# Fitting a minibinder to a bAvd-like domain

An arginine stood out on the helical surface of the target, a bAvd-like domain-containing protein from Gammaproteobacteria, in a site that also held acidic residues, a histidine and an isoleucine. The starting design, a 94-residue minibinder, met this site mainly with its second and third helices.

Target sequence: MSHDAMNHVQGRGSAPRQHLRPFEAMLTKLEELDDYTHIALTRSNYPKAERHLLTADTRQCLDKILRLTLTAWKRHHKKTTLSELDVEIEVFRHLVRKAERFQYITPKRYKVWSEHINELGRMLGGWLRSQK

Starting binder sequence: MIARRAAALGSMEEFLEELERLVESDDLDDEEIDRFLLLILRMKGVFERNGSESDRYSFFDEIDEAMDGMSIEEQYYFLLDALKEFFRIFERRQ

Co-folded model of the target and the binder:
């Protein structure tokens, strides 16, 4: 009776090099973007006329990104939902660029906001690759 | 859980040190204020077992309203004091 063959399959002493689960990584970055978006929409110079236009569109796009992220998490076959999520992130990027073009936000705030969006895009890319 | 709060406490000490360094900097602007506000939102989520986006954003809105009319330097000192009080309350709860 040999117990040694079962014991040689073990984790190494160093921390394993493994990626966070794609949903958890995505949700973390989405929460960071969500917080920054609230700050940016609240503290920037959006005209009151935009409350029901660009400001509302930006918040609605972010809500849809959250919904698509959660939907992808719960679905067995995720690829179509992740592709829709990719498109919606690009829509969000466009809305933020529009605010910068109209000078509602400073170029500096645009760069920081864009980096949050870029981080989310990188997490989605990893999630898409994990589906292969 | 207690382990999560202990980790958050260590992270908060690092943030307080960073805030004190920034307050003494001559390079104060809206981006640094945004960074402080992000830190406050994250700490609120840690302390309150954040399951509600609404509670964190209501807290942010109160802070932002309280800073209305302050200069950038005044906002830094206000946020630093608020975070020190938040840190003290967290320590006493544990």
């Amino acid at each position: 009776m040999s117990h040694d063959a079962m014991n040689h399959v073990q984790g190494r002493g160093s921390a394993p090099r493994q990626h966070l689960r794609p949903f958890e990584a995505m949700l973390t970055k989405l929460e960071e973007l969500d917080d920054y978006t609230h700050i940016a929409l609240t503290r920037s110079n959006y005209p009151k006329a935009e409350r029901h236009l660009l400001t509302a569109d930006t918040r609605q796009c972010l809500d849809k990104i959250l919904r698509l992220t959660l939907t992808a998490w719960k679905r067995h076959h995720k690829k179509t939902t992740l592709s829709e999520l990719d498109v919606e992130i690009e829509v969000f990027r466009h809305l933020v660029r529009k605010a910068e073009r109209f000078q509602y936000i400073t170029p500096k705030r645009y760069k920081v906001w864009s980096e949050h969006i870029n981080e989310l895009g990188r997490m989605l890319g990893g999630w898409l690759r994990s589906q292969k | 859980m207690i382990a999560r709060r202990a980790a958050a406490l260590g992270s908060m000490e690092e943030f307080l040190e960073e805030l004190e360094r920034l307050v003494e900097s001559d390079d104060l602007d809206d981006e640094e204020i945004d960074r402080f506000l992000l830190l406050i939102l994250r700490m609120k989520g840690v302390f309150e077992r954040n399951g509600s986006e609404s509670d964190r954003y209501s807290f942010f809105d109160e802070i932002d309203e309280a800073m209305d009319g302050m200069s950038i330097e005044e906002q830094y000192y206000f946020l630093l004091d608020a975070l020190k009080e938040f840190f003290r309350i967290f320590e006493r709860r544990q």

All structures and changes in binding were computed, and none was measured at the bench. Each trial made one or two swaps in the binder and was compared with the baseline, the best design up to that point.

## Trial 1: Glu31 and Tyr57

Carrying Glu31 to Asp and Tyr57 to Asn, the modelled complex appeared less stable than the baseline, which remained the starting design. In helix 2, Glu31 had formed a salt bridge with target Lys108. In helix 3, Tyr57 had packed against target Asp34, Asp35 and His38 and hydrogen-bonded to the aspartates. The variant could not be placed reliably. Both replacements were shorter and may have fallen short of these partners.

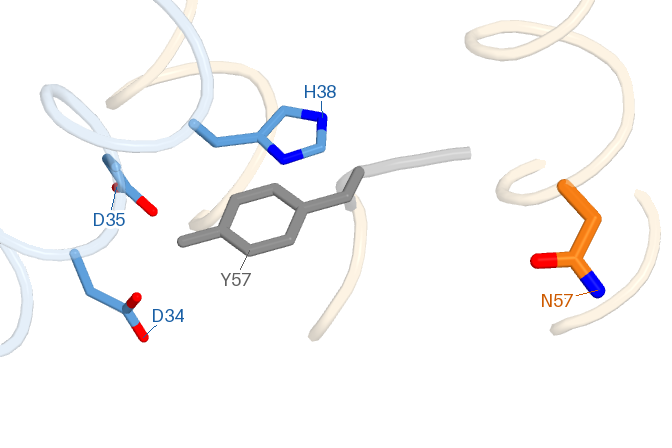
Tyr57 to Asn, overlaid on the earlier pose near target Asp34, Asp35 and His38, with the old side chain gray, the new one orange and target residues blue. Only one of the repeated predictions is pictured each time, with dashes for its possible hydrogen bonds; a bond that most other predictions lack is treated as absent in the text.

## Trial 2: Met67

Versus the baseline, Met67 to Ala was predicted to bind worse and was dropped. This helix 3 methionine had only grazed target Arg43, yet the alanine variant had no dependable binding position. So light a contact hardly explained the loss; the long nonpolar side chain may have supported the binder's own packing.

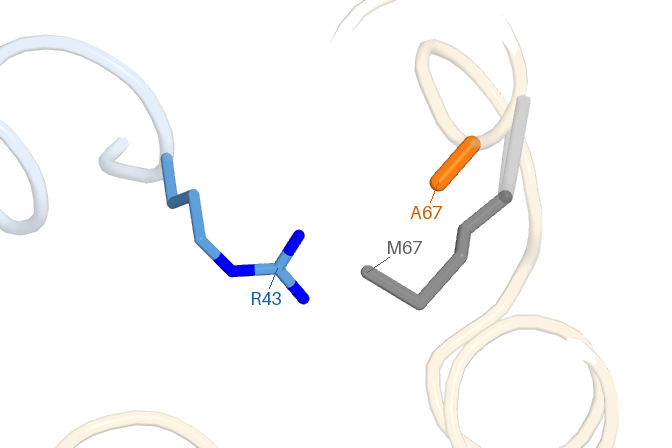
Met67 to Ala, overlaid on the earlier pose beside target Arg43.

## Trial 3: Asp29 and Ile33

Under Asp29 to Tyr and Ile33 to Tyr, the predicted interface became weaker, and neither swap was kept. Asp29, in a loop, had made a salt bridge with target Lys108, while Ile33 in helix 2 had brushed target Arg43. The variant's placement was uncertain. The lost negative charge, the added bulk or both could have been responsible.

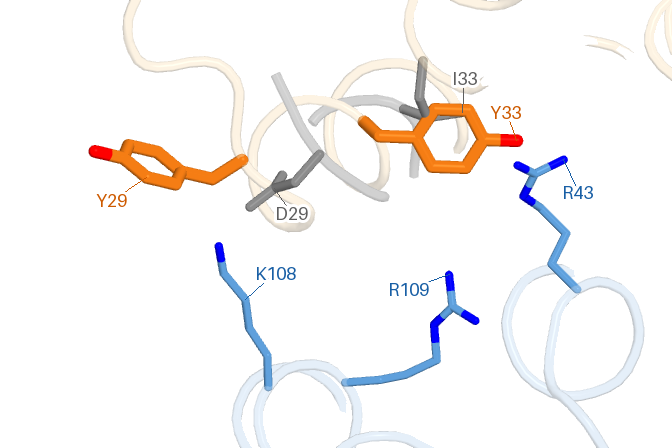
Asp29 to Tyr and Ile33 to Tyr, overlaid on the earlier pose near target Arg43, Lys108 and Arg109.

## Trial 4: Asp30 and Leu37

With Asp30 to Glu and Leu37 to Tyr, the binder was expected to hold the target less avidly, so the baseline stood. In helix 2, Asp30 had lain at the fringe of target Arg43 and Arg109, and Leu37 had packed against Arg43. No trustworthy pose emerged. A tyrosine ring might have crowded the arginine, although the longer acid could also have contributed.

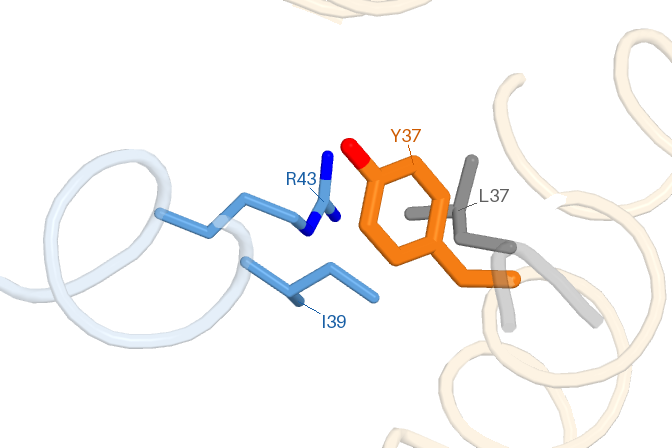
Leu37 to Tyr, overlaid on the earlier pose near target Ile39 and Arg43.

## Trial 5: Arg49

With Arg49 to Pro in place, the binder was predicted to outbind the baseline, and it became the new one. Neither residue at this loop position touched the target consistently, so the contacts offered no explanation. Proline restricts the backbone and may have steadied the connection between helices 2 and 3.

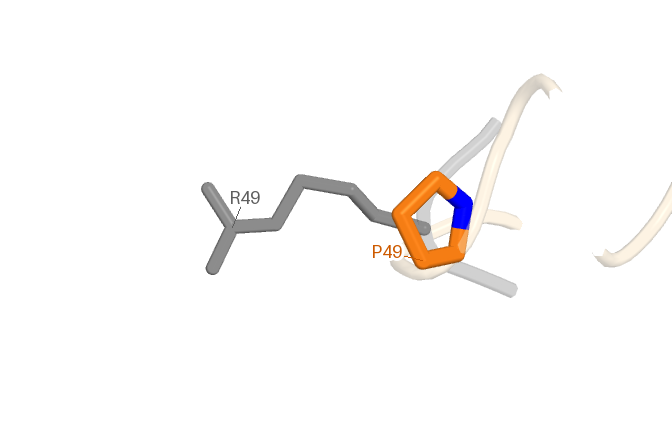
Arg49 to Pro, with no target residue near enough to be drawn.

## Trial 6: Asn50

Computed affinity after Asn50 to Gly stood about level with that of the baseline, and the swap was not adopted. Neither asparagine nor glycine made lasting contact with the target. This loop position apparently tolerated the loss of its side chain.

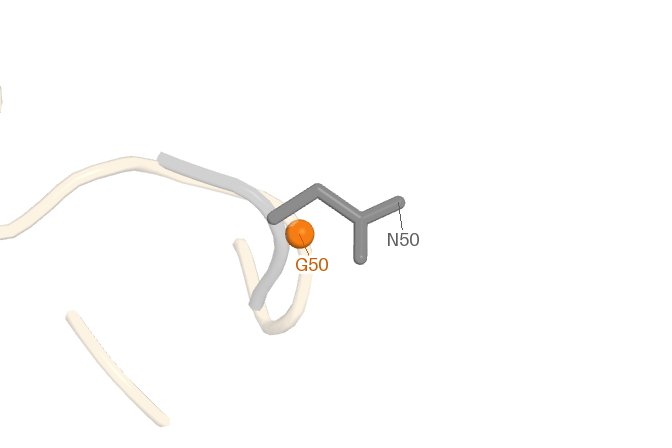
Asn50 to Gly, with no target residue within drawing range.

## Trial 7: Leu38

Carrying Leu38 to Glu, the modelled complex appeared far less stable, and the leucine was retained. From helix 2 it had packed against target Asp35 and Ile39, whereas the variant found no convincing pose. Glutamate probably suited neither neighbor, since it brought a like charge to the aspartate and a charged group to the nonpolar isoleucine.

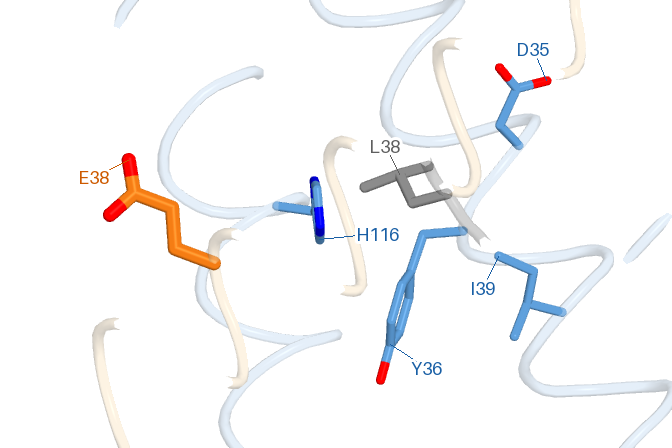
Leu38 to Glu, overlaid on the earlier pose near target Asp35, Tyr36, Ile39 and His116.

## Trial 8: Asp34 and Arg42

Versus the baseline, Asp34 to Phe with Arg42 to Lys was predicted to bind worse and was set aside. In helix 2, the binder's Asp34 had packed on target Ile39 and formed salt bridges with target Arg43 and Arg109; Arg42 had rested against target Glu32. The variant's position was unresolved. Lysine conserved a charge while phenylalanine erased one, making the loss of the aspartate the likelier cause.

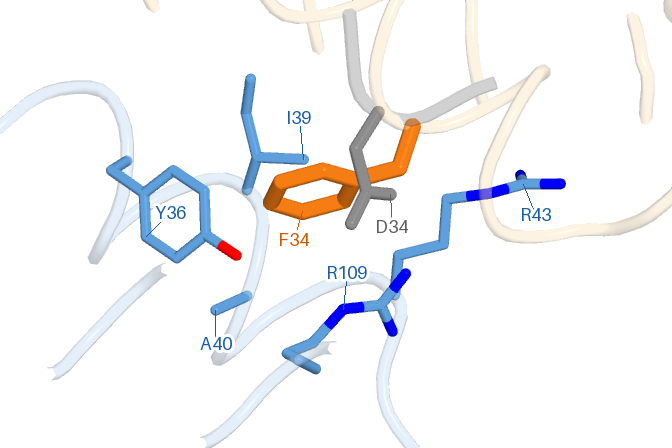
Binder Asp34 to Phe, near target Tyr36, Ile39, Ala40, Arg43 and Arg109.

## Trial 9: Leu41 and Arg42

Under Leu41 to His and Arg42 to Lys, the predicted interface became much weaker, and both swaps were discarded. Leu41 in helix 2 had packed against target Asp35 and Ile39, with Arg42 touching target Glu32. The variant could not be positioned with confidence. A flat, polar histidine may have fitted poorly against the isoleucine, though this trial did not separate the swaps.

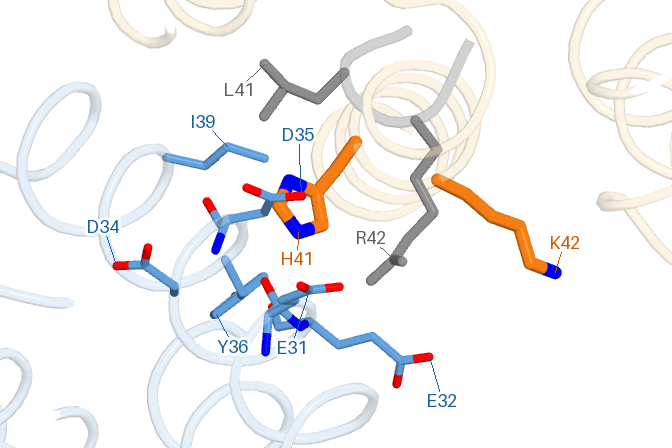
Leu41 to His and Arg42 to Lys, overlaid on the earlier pose near target Glu31, Glu32, Asp34, Asp35, Tyr36 and Ile39.

## Trial 10: Glu53 and Arg56

With Glu53 to Lys and Arg56 to Lys, the binder was expected to hold the target far more avidly, and both swaps entered the baseline. In helix 3, Glu53 had placed a negative charge close to target Asp34 and Asp35. Lys53 instead formed salt bridges with target Asp34 and Asp63, while Lys56 preserved the arginine's bridge to Asp35. Binder Tyr57 lost a hydrogen bond to target Asp34. Turning repulsion into attraction was a plausible source of the gain, but neither lysine was tested alone.

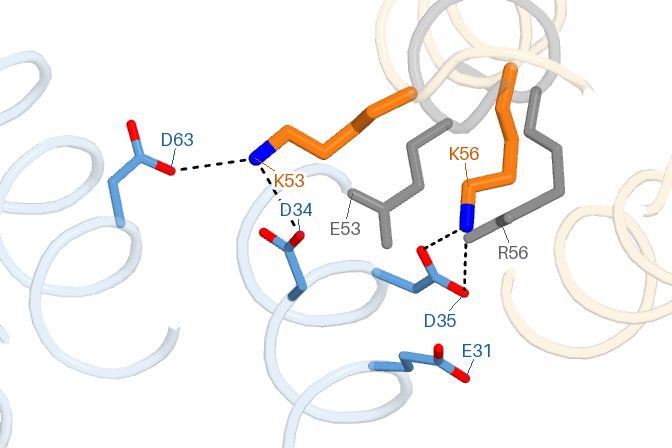
Glu53 to Lys and Arg56 to Lys, near target Glu31, Asp34, Asp35 and Asp63.

## Trial 11: Phe60 and Arg88

With Phe60 to Ile and Arg88 to Glu in place, the binder was predicted to underperform the baseline, which was left unchanged. The helix 3 phenylalanine had spanned target His38, Ile39, Thr42 and Arg43, but isoleucine only skimmed Ile39. Position 88 in helix 4 had no persistent target contact either way. The binder shifted, gaining a salt bridge from Asp30 to target Arg43 and losing that from Lys53 to target Asp63. Reduced packing may have mattered, as may the distant charge reversal.

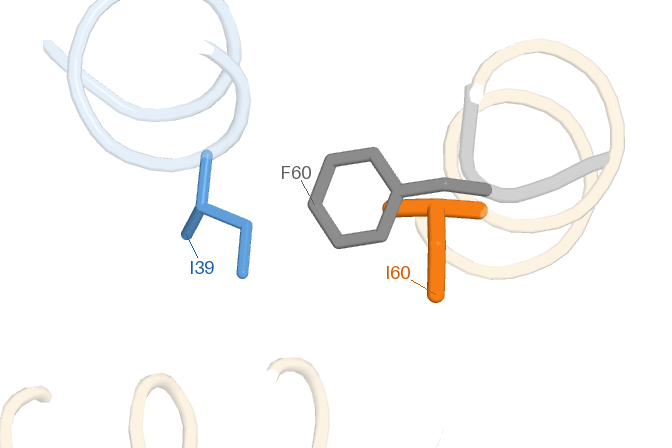
Phe60 to Ile near target Ile39, with the old binder overlaid on the new pose.

## Trial 12: Glu31 and Phe60

Computed affinity after Glu31 to Gln and Phe60 to Thr stood below that of the baseline, and the pair was dropped. Gln31 packed on target Lys108 as the glutamate had, but Thr60 kept only a glancing contact with target His38. As the binder moved, Asp30 and Ile33 engaged target Arg43, and Lys53 again lost target Asp63. These new contacts seemingly failed to make up for the missing ring or the neutralized acid.

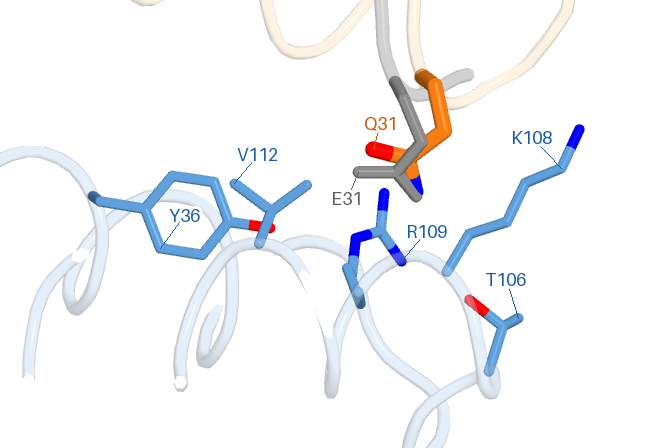
Binder Glu31 to Gln, near target Tyr36, Thr106, Lys108, Arg109 and Val112.

## Trial 13: Leu41

Carrying Leu41 to Ala, the modelled complex appeared far less stable than the baseline, so leucine stayed. Its packing on target Asp35 and Ile39 gave way to an uncertain pose. A methyl group probably left this space unfilled. Together with the histidine variant, this single swap suggested that the position needed a side chain both sizeable and nonpolar.

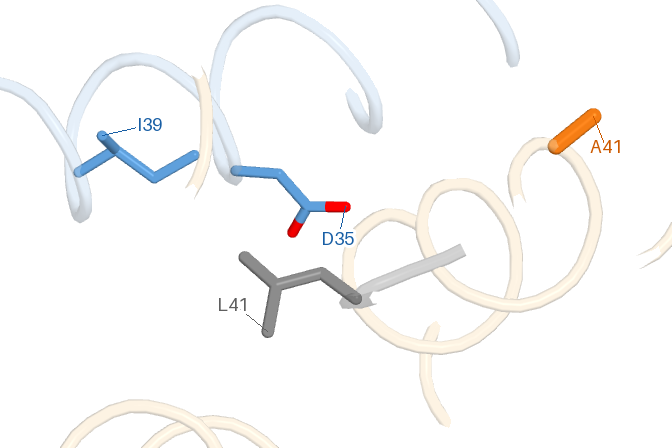
Leu41 to Ala, overlaid on the earlier pose near target Asp35 and Ile39.

## Trial 14: Phe60 and Asp64

Versus the baseline, Phe60 to Ile with Asp64 to Ile was predicted to bind better, and both swaps were carried forward. Ile60 made only faint contact with target His38. One helical turn along, Ile64 exchanged the aspartate's salt bridge with target Arg43 for packing on Thr42 and Arg43. The binder shifted, letting Ile33 pack on that arginine while Asp30 gained a salt bridge and a backbone hydrogen bond with it.

Because Ile60 had also appeared in a design predicted to be weaker, its value seemed to depend on the accompanying swap. Ile64 may have covered surface vacated by the phenylalanine, while Asp30 supplied the arginine with another acidic partner.

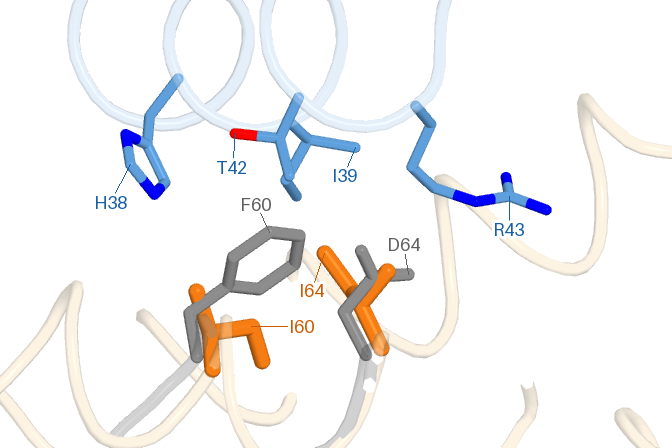
Phe60 to Ile and Asp64 to Ile, near target His38, Ile39, Thr42 and Arg43.

## Trial 15: Met1 and Asp61

Under Met1 to Ser and Asp61 to Asn, the predicted interface became weaker, and neither was adopted. The binder's first residue had no regular target contact in either form, and Asn61 in helix 3 kept the aspartate's hydrogen bond to target His38. The contacts thus left the decline unexplained, though a charged acceptor might have suited the histidine better.

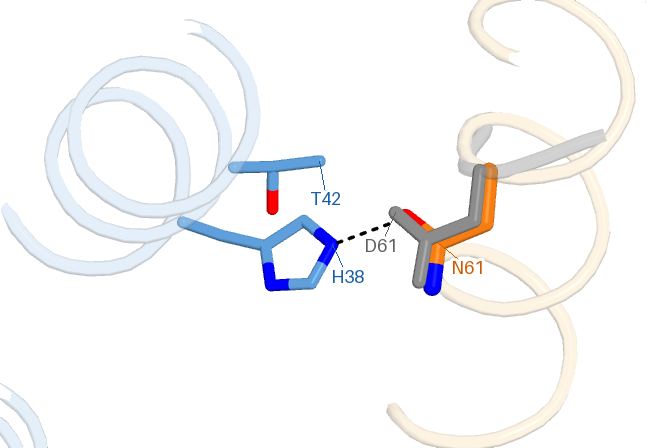
Asp61 to Asn, near target His38 and Thr42.

## Trial 16: Leu9 and Arg42

With Leu9 to Thr and Arg42 to Lys, the binder was expected to hold the target much as before, and the baseline stood. Position 9 in helix 1 did not engage the target. Arg42 had no stable contact in this baseline, whereas Lys42 packed and formed a salt bridge with target Glu32. However, the pose shifted and Leu38 lost its packing on target Tyr36, perhaps cancelling the gain. The apparent tolerance of Lys42 pointed toward its companion swaps in trials 8 and 9 as the source of those losses.

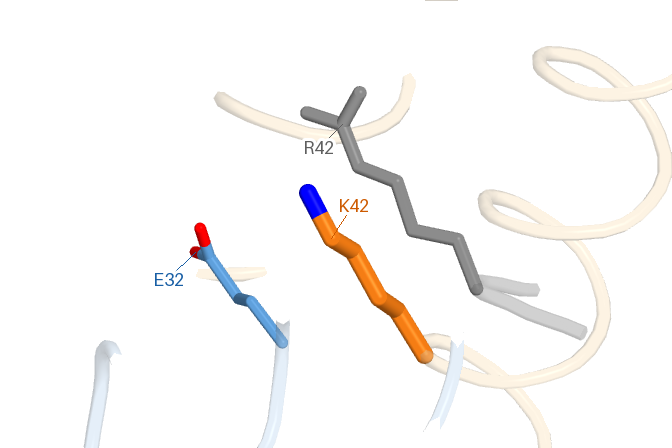
Arg42 to Lys, beside target Glu32.

## Trial 17: Lys56 and Tyr57

With Lys56 to Asn and Tyr57 to Ile in place, the binder was predicted to underperform the baseline and was not kept. Asn56 lost the salt bridge to target Asp35. Ile57 still packed on target His38, but gave up the tyrosine's packing on Asp35 and its hydrogen bonds to that residue and the target's Asp34 backbone. Lys53 picked up a bridge to Asp35, while Leu41 lost contact with target Ile39. The acidic patch probably lost more than it gained.

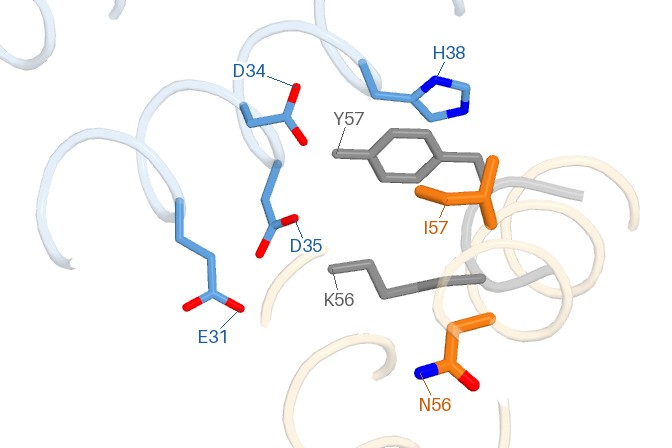
Lys56 to Asn and Tyr57 to Ile, near target Glu31, Asp34, Asp35 and His38.

## Trial 18: Ile33 and Gln75

Computed affinity after Ile33 to Gln and Gln75 to Trp stood far below that of the baseline, and both swaps were rejected. Ile33 had packed on target Arg43, and Gln75 had hydrogen-bonded to it from helix 4. The variant had no reliable pose. Making the nonpolar partner polar and the polar partner bulky may have disrupted the arginine's surroundings, but the effects could not be separated.

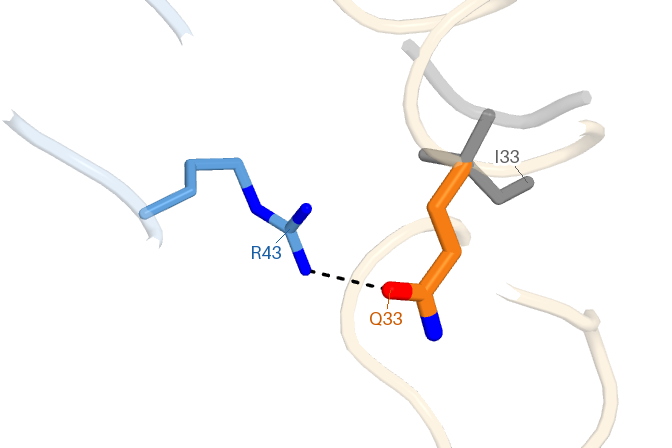
Ile33 to Gln, beside target Arg43.

## The resulting design

The best design came from trial 14 and carried Arg49 to Pro, Glu53 to Lys, Arg56 to Lys, Phe60 to Ile and Asp64 to Ile. It was predicted to bind far better than the starting design, with a confidently modelled interface.

Final binder sequence: MIARRAAALGSMEEFLEELERLVESDDLDDEEIDRFLLLILRMKGVFEPNGSKSDKYSFIDEIIEAMDGMSIEEQYYFLLDALKEFFRIFERRQ

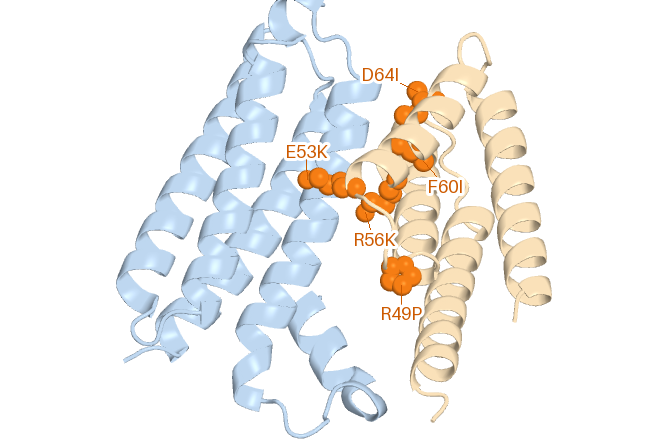
The whole final complex, with the target pale blue, the binder pale orange and side chains that differ from the start as orange spheres.

## What the predictions favored

Around target Arg43, the predictions favored mixed chemistry: acids at binder positions 30 and 34, a hydrogen-bonding glutamine at 75, and aliphatic packing from Ile33, Leu37 and Ile64. Binder Asp34 also paired with target Arg109, while Asp29 and Glu31 met target Lys108.

At target Asp34 and Asp35, they favored lysines at binder positions 53 and 56, with Tyr57 providing packing and hydrogen bonds and Asp61 engaging nearby target His38. Against target Ile39, they favored leucines at 38 and 41, and proline helped at loop position 49 without a steady contact.

The changes to avoid were placing acids beside the target's aspartates, charging Leu38, shrinking Leu41 or Met67, and removing Phe60 without nearby packing to replace it. Designs that brought new aromatic rings close to target Arg43 also had weaker predicted binding, although each carried a second swap that may have shared the blame.